# Shaping a nanobody interface on caffeine dehydrogenase subunit gamma

The nanobody covers a patch of helices and loops on caffeine dehydrogenase subunit gamma, where charged side chains lie among nonpolar ones. All structures and substitution effects described here come from computation, not from experiment.

Target sequence: MSMHTIHCQINGKPRELNTEGRRTLGDLLRHDVGLTGTHYGCEHGVCGACTILFDGRTTRACLTLAVQADGHAITTVEGLANPDGTLSILQQAFHECHALQCGFCTPGMLATLTELIRDNPDPTEAEIRDALTGNLCRCTGYQSIVDAALLAAKRYREIGMAVSREETK

Starting nanobody: EVQLVESGGGVVQPGGSLRLSCAASGSISSIDNVAWYRQAPGKQRELVALINSSGRIKSADSVKGRFTISRVNAKDTVYLQMNSLRPEDTALYYCYMLDFVGVDGSAYWGQGTLVTVSS

The predicted pose of the binder on its target:
Amino acid sequence: MSMHTIHCQINGKPRELNTEGRRTLGDLLRHDVGLTGTHYGCEHGVCGACTILFDGRTTRACLTLAVQADGHAITTVEGLANPDGTLSILQQAFHECHALQCGFCTPGMLATLTELIRDNPDPTEAEIRDALTGNLCRCTGYQSIVDAALLAAKRYREIGMAVSREETK
Amino acid sequence: EVQLVESGGGVVQPGGSLRLSCAASGSISSIDNVAWYRQAPGKQRELVALINSSGRIKSADSVKGRFTISRVNAKDTVYLQMNSLRPEDTALYYCYMLDFVGVDGSAYWGQGTLVTVSS
């Protein structure tokens, strides 16, 4: 049995963890760190329910070894909400557009759309649908998720249109 | 916090060229997205071109082949080269940067530089 010490950031917090070499990142997050918002849909990496952000890029936690997180930053669905429990702009848009149906696919969808909007803050519906091809959902027909992504992107763009005086103090 | 100052706007004849510059008050090397938007009188602000941190570019169909966005991180500057200008390109042009740090990130807008294509 091979144990490795890794140093990473999880949801903005530095962590030192000991893990077996064969342990998946998804198992580390769920069982060793207690972050259970990452779901395993198919357990074969096909459905995208285990999608997280690894250094800001989408990654399948069920197909990633925990030791690969050493020196890297991991963001799970728990890290996509405000620390006080209030919804982010994207999460609020999901709520408003009724994209929060069963909740099983939602963590992966949020991770994917966070990456998309970060890379392209003015996405078209076609670009949103293309980004979501790796995130299967049985609970919706995707239109509500697309609407939520469009709404969220618009709101992110509008943040700076009202000049903030607090940033100049 | 990043402050943005656009320059390079002016009056130009149809078919002419202009180069817009956006100078940032701080480093832009970590900024996820930089873009140019424009707003003609009575119209909504629309995307002209963007370039992300990996260098991928997206441009509006109306300007493809005529406008080129670039970023020079060493100078903390974003450019928009505008060629073959048309009267419909007349607008106030805004520099935009998205710094997606934390939960909801921060967006920065410049004050705009006016481009007038006289017909």

Initially, the binder's CDR1 loop meets target Arg118 and Pro121, CDR2 reaches target Asp122 and Glu127, and CDR3 extends toward target Ser88 and Tyr156. Numbering is sequential along each chain rather than by an antibody scheme. Each mutant is built on and compared with the best design so far, called the template.

## 1. Position 33

Changing asparagine 33 to valine in CDR1 gives a predicted gain. Asn33 hydrogen-bonds to the backbone of target Arg118 and rests against Pro121. Valine gives up that bond but lies against target Asp119 and Pro121, and binder Leu98 now reaches the proline too. Nonpolar packing around this ring appears to outweigh the lost bond. The mutant becomes the template.

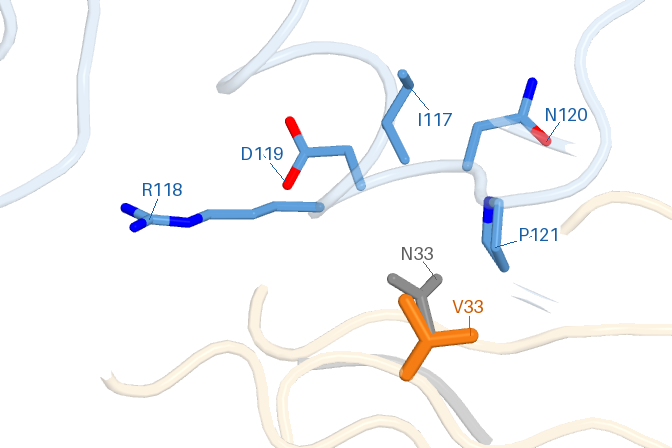
Asparagine 33 (gray) to valine (orange), with target Arg118, Asp119 and Pro121 in blue. Each close-up shows one of several predicted models, with close polar atoms joined by dashes; the text follows the consensus of the predictions, so the two can differ.

## 2. Positions 52 and 105

Asparagine 52 to phenylalanine in CDR2, with glycine 105 to aspartate in CDR3, gives a large predicted loss. In the template, Asn52 sits against target Asp119 and Gly105 grazes target Ile159. The mutant cannot be placed reliably, so crowding by the ring or a poorly accommodated charge remains conjecture.

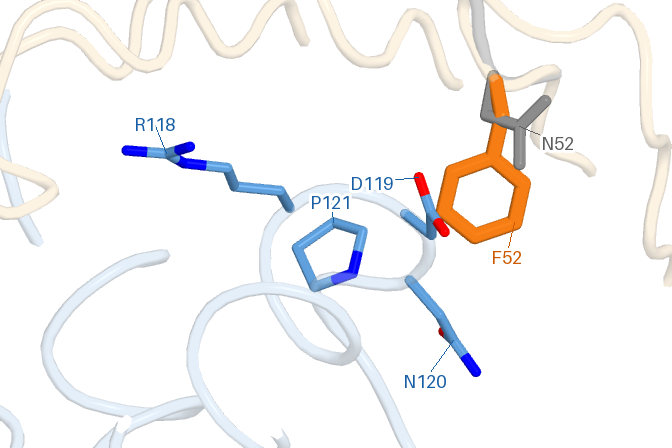
Asparagine 52 to phenylalanine, overlaid on the template's pose, near target Asp119 and Asn120.

## 3. Positions 100 and 102

The CDR3 pair phenylalanine 100 to glutamine and glycine 102 to tryptophan underperforms in silico. Phe100 packs against target Arg118 and Tyr156, whereas glutamine only brushes Arg118. Tryptophan, despite its size, just skims target Asn82 and Tyr156, and binder Asn52, Val103 and Asp104 also lose contacts. The new ring apparently cannot replace the packing given up.

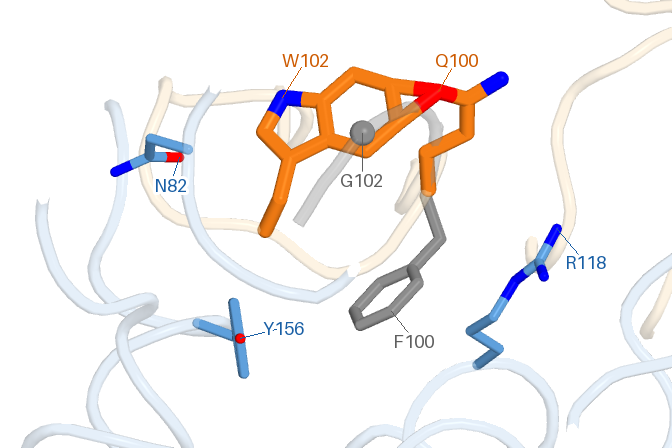
Phenylalanine 100 to glutamine and glycine 102 to tryptophan, with the template overlaid on the new pose, near target Asn82, Arg118 and Tyr156.

## 4. Position 104

Substituting aspartate 104 to glycine in CDR3 is expected to hurt. Asp104 nestles against target Ser88, Ile89 and Tyr156, hydrogen-bonding to the Ile89 backbone and to Tyr156. Glycine keeps only a faint touch on the tyrosine. The likely cost is that it offers no replacement contacts and makes the loop more flexible.

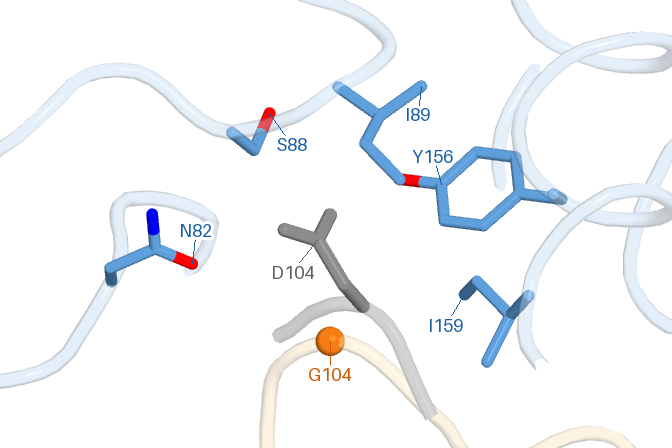
Aspartate 104 to glycine, with target Ser88, Ile89 and Tyr156.

## 5. Positions 96 and 104

For tyrosine 96 to asparagine with aspartate 104 to proline, the predicted effect is strongly negative. Tyr96, at the base of CDR3, lies against target Pro121 and Arg157, while Asp104 makes the hydrogen bonds just described. No dependable pose emerges. Removing the ring, constraining the backbone with proline, or both could be responsible.

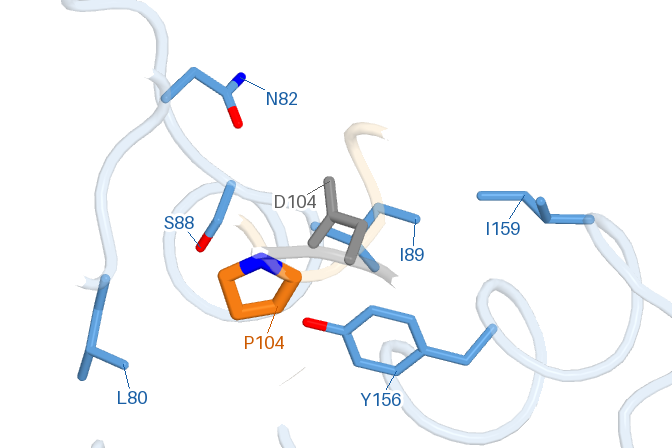
Aspartate 104 to proline, beside target Ser88, Ile89 and Tyr156.

## 6. Positions 54 and 96

Serine 54 to arginine in CDR2, together with tyrosine 96 to phenylalanine, outperforms the template in silico. Ser54 has no lasting contact, but the longer arginine forms a salt bridge with target Asp119 and leans on target Arg57 despite their like charges. Phe96 keeps target Arg157 and lets go of Pro121.

Elsewhere, binder Asn52 gains a hydrogen bond to the target's Asp119 backbone, and binder Phe100 and Ala107 reach target Ile117 and Arg157, respectively. The salt bridge plausibly contributes, though neither substitution is tested alone. Both enter the template.

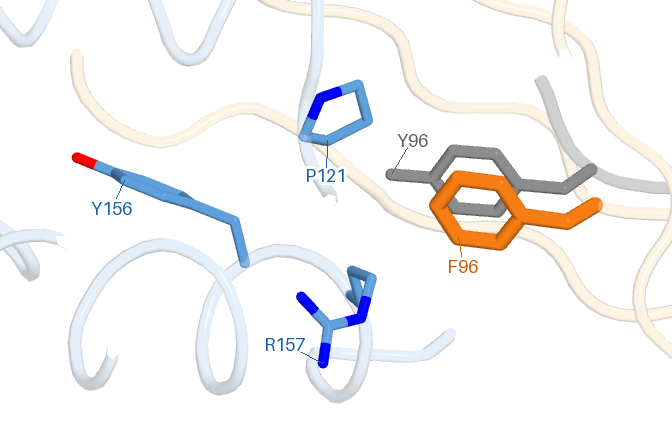
Tyrosine 96 to phenylalanine, with target Pro121, Tyr156 and Arg157.

## 7. Positions 33 and 99

Valine 33 to alanine with aspartate 99 to arginine is predicted to be about neutral. Alanine still meets target Pro121, and position 99 in CDR3 has no stable partner with either charge. Binder Leu50 also reaches that proline, while binder Leu47 leaves target Asp122. Such shifts may balance out, and the template stays.

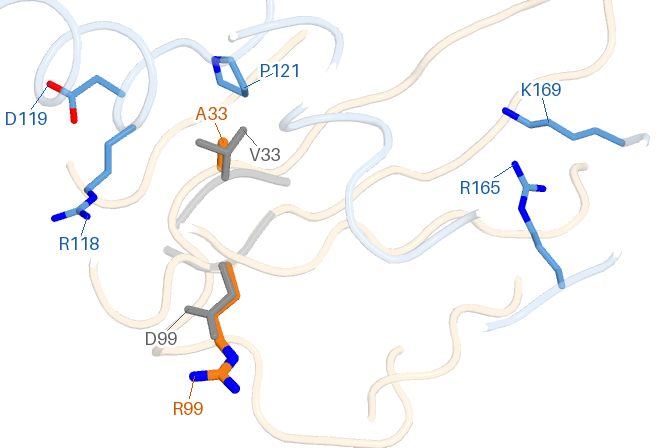
Valine 33 to alanine and aspartate 99 to arginine, with target Pro121, Arg165 and Lys169.

## 8. Positions 54 and 100

Arginine 54 to lysine plus phenylalanine 100 to tyrosine produces a predicted loss. Lysine preserves the salt bridge to target Asp119 but no longer touches Arg57. Tyrosine retains target Arg118 and Tyr156 but loses Ile117, perhaps because its hydroxyl suits that nonpolar neighbor poorly. Either conservative substitution could carry the cost.

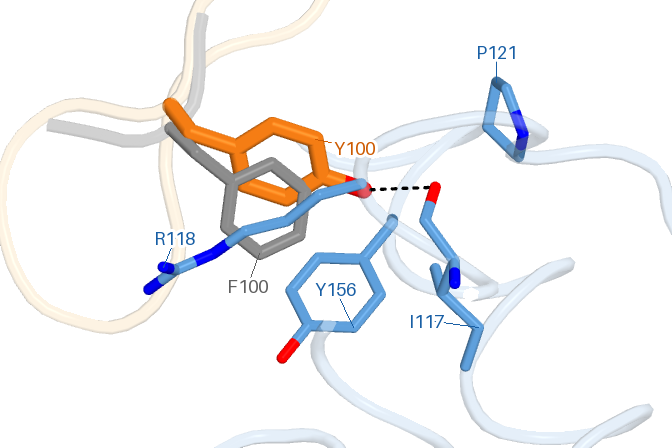
Phenylalanine 100 to tyrosine, with target Ile117, Arg118 and Tyr156.

## 9. Positions 101 and 107

In CDR3, valine 101 to tyrosine with alanine 107 to phenylalanine is expected to hurt badly. Val101 makes no persistent contact, while Ala107 sits against target Arg157 and shares a backbone hydrogen bond with Gly160. So close an approach may leave no room for a ring, but the mutant yields no trustworthy pose to confirm this.

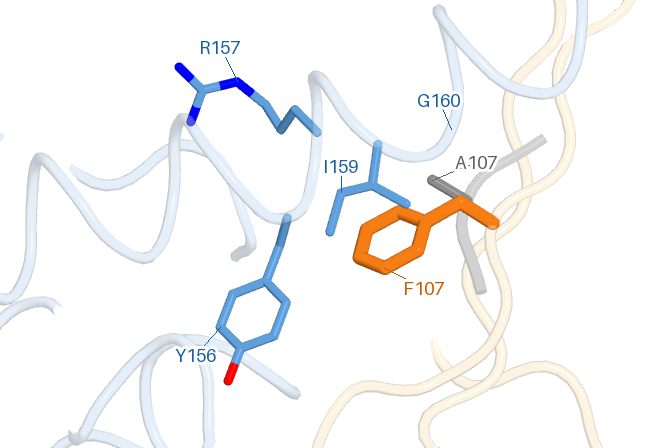
Alanine 107 to phenylalanine, near target Arg157 and Gly160.

## 10. Positions 99 and 102

Aspartate 99 to tyrosine and glycine 102 to glutamine leave the prediction essentially unchanged. Position 99 remains without a steady partner, Gln102 merely grazes target Pro83 and Arg118, and binder Phe100 loses target Ile117. The larger side chains seem to add little, and neither is kept.

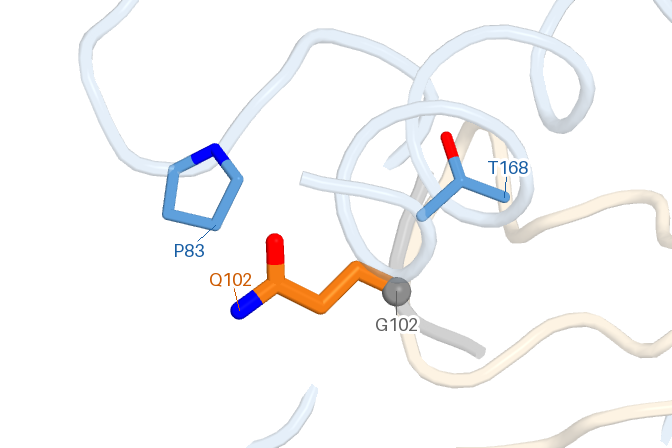
Glycine 102 to glutamine, with target Pro83 and Thr168.

## 11. Positions 99 and 100

Combining aspartate 99 to proline with phenylalanine 100 to methionine brings a large predicted loss. The template's Phe100 spans target Ile117, Arg118 and Tyr156, whereas the mutant's placement is uncertain. Proline might distort the loop even from a position without contacts, and flexible methionine might replace a flat ring poorly.

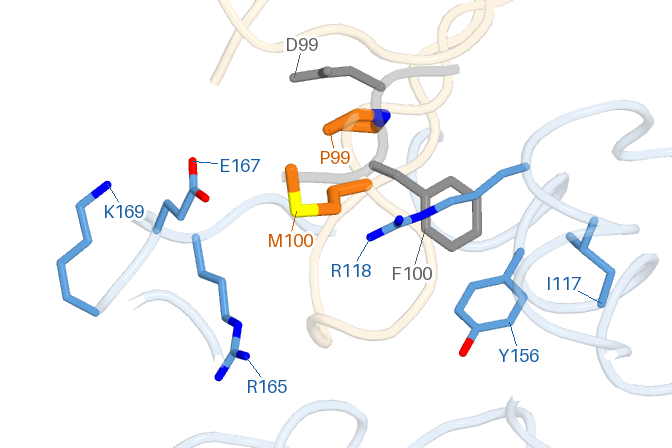
Aspartate 99 to proline and phenylalanine 100 to methionine, with target Ile117, Arg118 and Tyr156.

## 12. Position 98

Leucine 98 to phenylalanine in CDR3 roughly ties with the template in silico. Leucine touches target Pro121, and the ring adds Ile117 and Tyr156. Other binder residues gain contacts too, although Asp104 loses target Ser88. The contacts do not clearly explain why the extra packing brings no benefit. Leu98 stays.

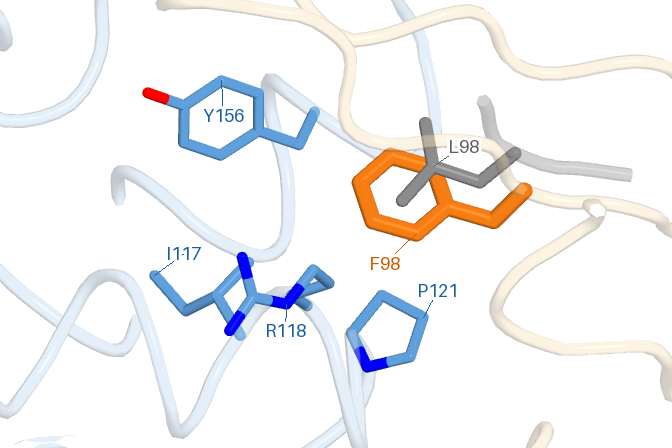
Leucine 98 to phenylalanine, among target Ile117, Pro121 and Tyr156.

## 13. Positions 33 and 58

Valine 33 to alanine with lysine 58 to tyrosine has a strongly negative predicted effect, and no reliable complex is obtained. In the template, Val33 meets target Pro121, while Lys58 in CDR2 forms a salt bridge with target Glu127 and a hydrogen bond to the Asp122 backbone. Since Ala33 is tolerated in mutant 7, losing the charged lysine is the likelier cause.

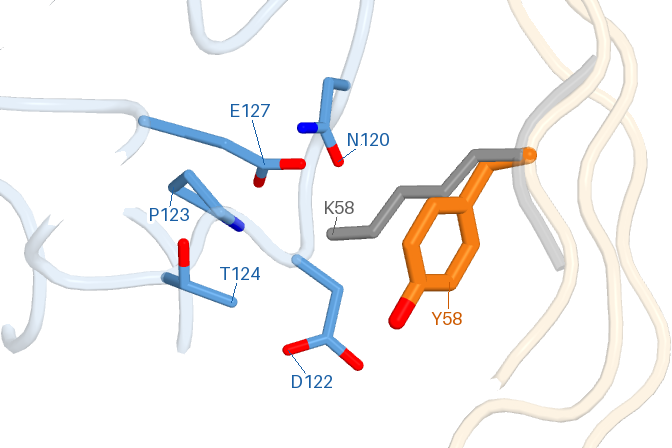
Lysine 58 to tyrosine, overlaid on the template's pose, near target Asp122 and Glu127.

## 14. Positions 99 and 104

For aspartate 99 to arginine with aspartate 104 to glutamine, the predicted effect is positive. Arg99 finds no steady partner. Gln104 gives up aspartate's hydrogen bonds and packing, and rests on target Pro83 instead. Target Tyr156 now hydrogen-bonds to the backbone of binder Val103 and meets binder Leu98, while binder Asp32 contacts target Arg118.

Unlike glycine, glutamine may support an alternative loop arrangement. Removing negative charge could also matter, and the two substitutions' shares cannot be separated. Both join the template.

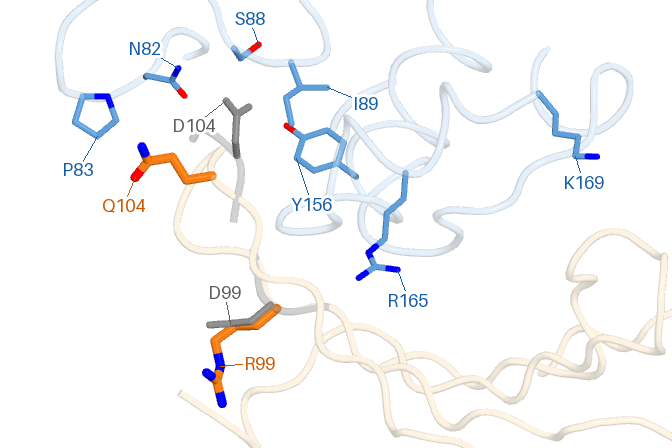
Aspartate 99 to arginine and aspartate 104 to glutamine, with target Pro83, Ser88, Ile89 and Tyr156.

## 15. Positions 54 and 105

Arginine 54 to asparagine with glycine 105 to methionine underperforms in silico. Short, neutral asparagine loses the salt bridge and only skims target Arg57 and Asp119. Where glycine grazes target Tyr156 and Ile159, methionine presses against Ile117 and Tyr156. However, binder Phe100 loses both of those partners and binder Leu98 loses the tyrosine, suggesting that methionine displaces existing packing. Neither substitution is kept.

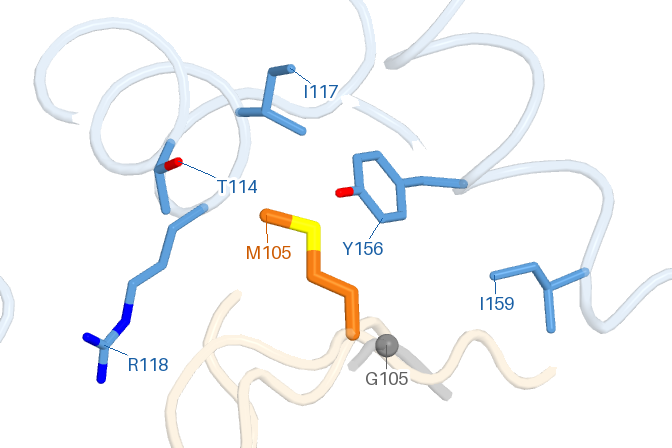
Glycine 105 to methionine, with target Ile117, Tyr156 and Ile159.

## The resulting design and the target's preferences

Mutant 14 is the best design overall, with a large predicted gain over the start. It carries Val33, Arg54, Phe96, Arg99 and Gln104.

Final sequence: EVQLVESGGGVVQPGGSLRLSCAASGSISSIDVVAWYRQAPGKQRELVALINSRGRIKSADSVKGRFTISRVNAKDTVYLQMNSLRPEDTALYYCFMLRFVGVQGSAYWGQGTLVTVSS

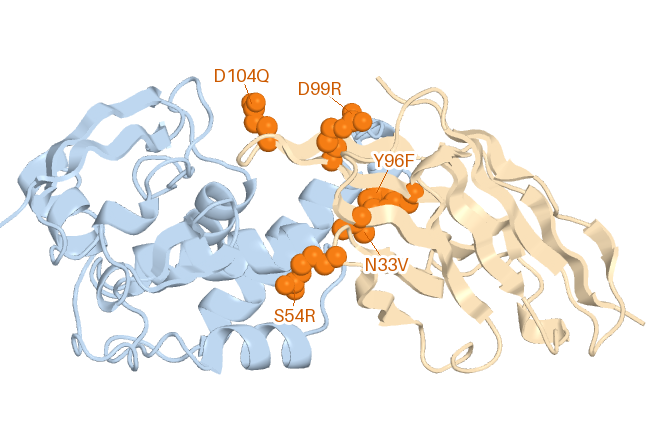
The final complex, with the target pale blue, the binder pale orange and side chains that differ from the start as orange spheres.

The predictions favor a nonpolar center: a small aliphatic residue at binder position 33 on target Pro121, leucine or phenylalanine at 98 beside it, and Phe100 across target Ile117, Arg118 and Tyr156. An aromatic ring at binder position 96 lies on target Arg157.

Around this center, they favor positive CDR2 side chains facing target acids, with Arg54 at Asp119 and Lys58 at Glu127, and a hydrogen bond from binder Asn52. Binder position 104 fares best with a polar side chain, particularly glutamine when accompanied by Arg99. The binder's Val103 and framework Tyr37 and Trp109 add packing and hydrogen bonds, though none is varied.

The predictions disfavor glycine at binder position 104. On the less certain evidence of paired substitutions, they also argue against replacing Phe100, Arg54 or Lys58, putting proline at 99 or 104, and adding bulk at 52, 105 or 107.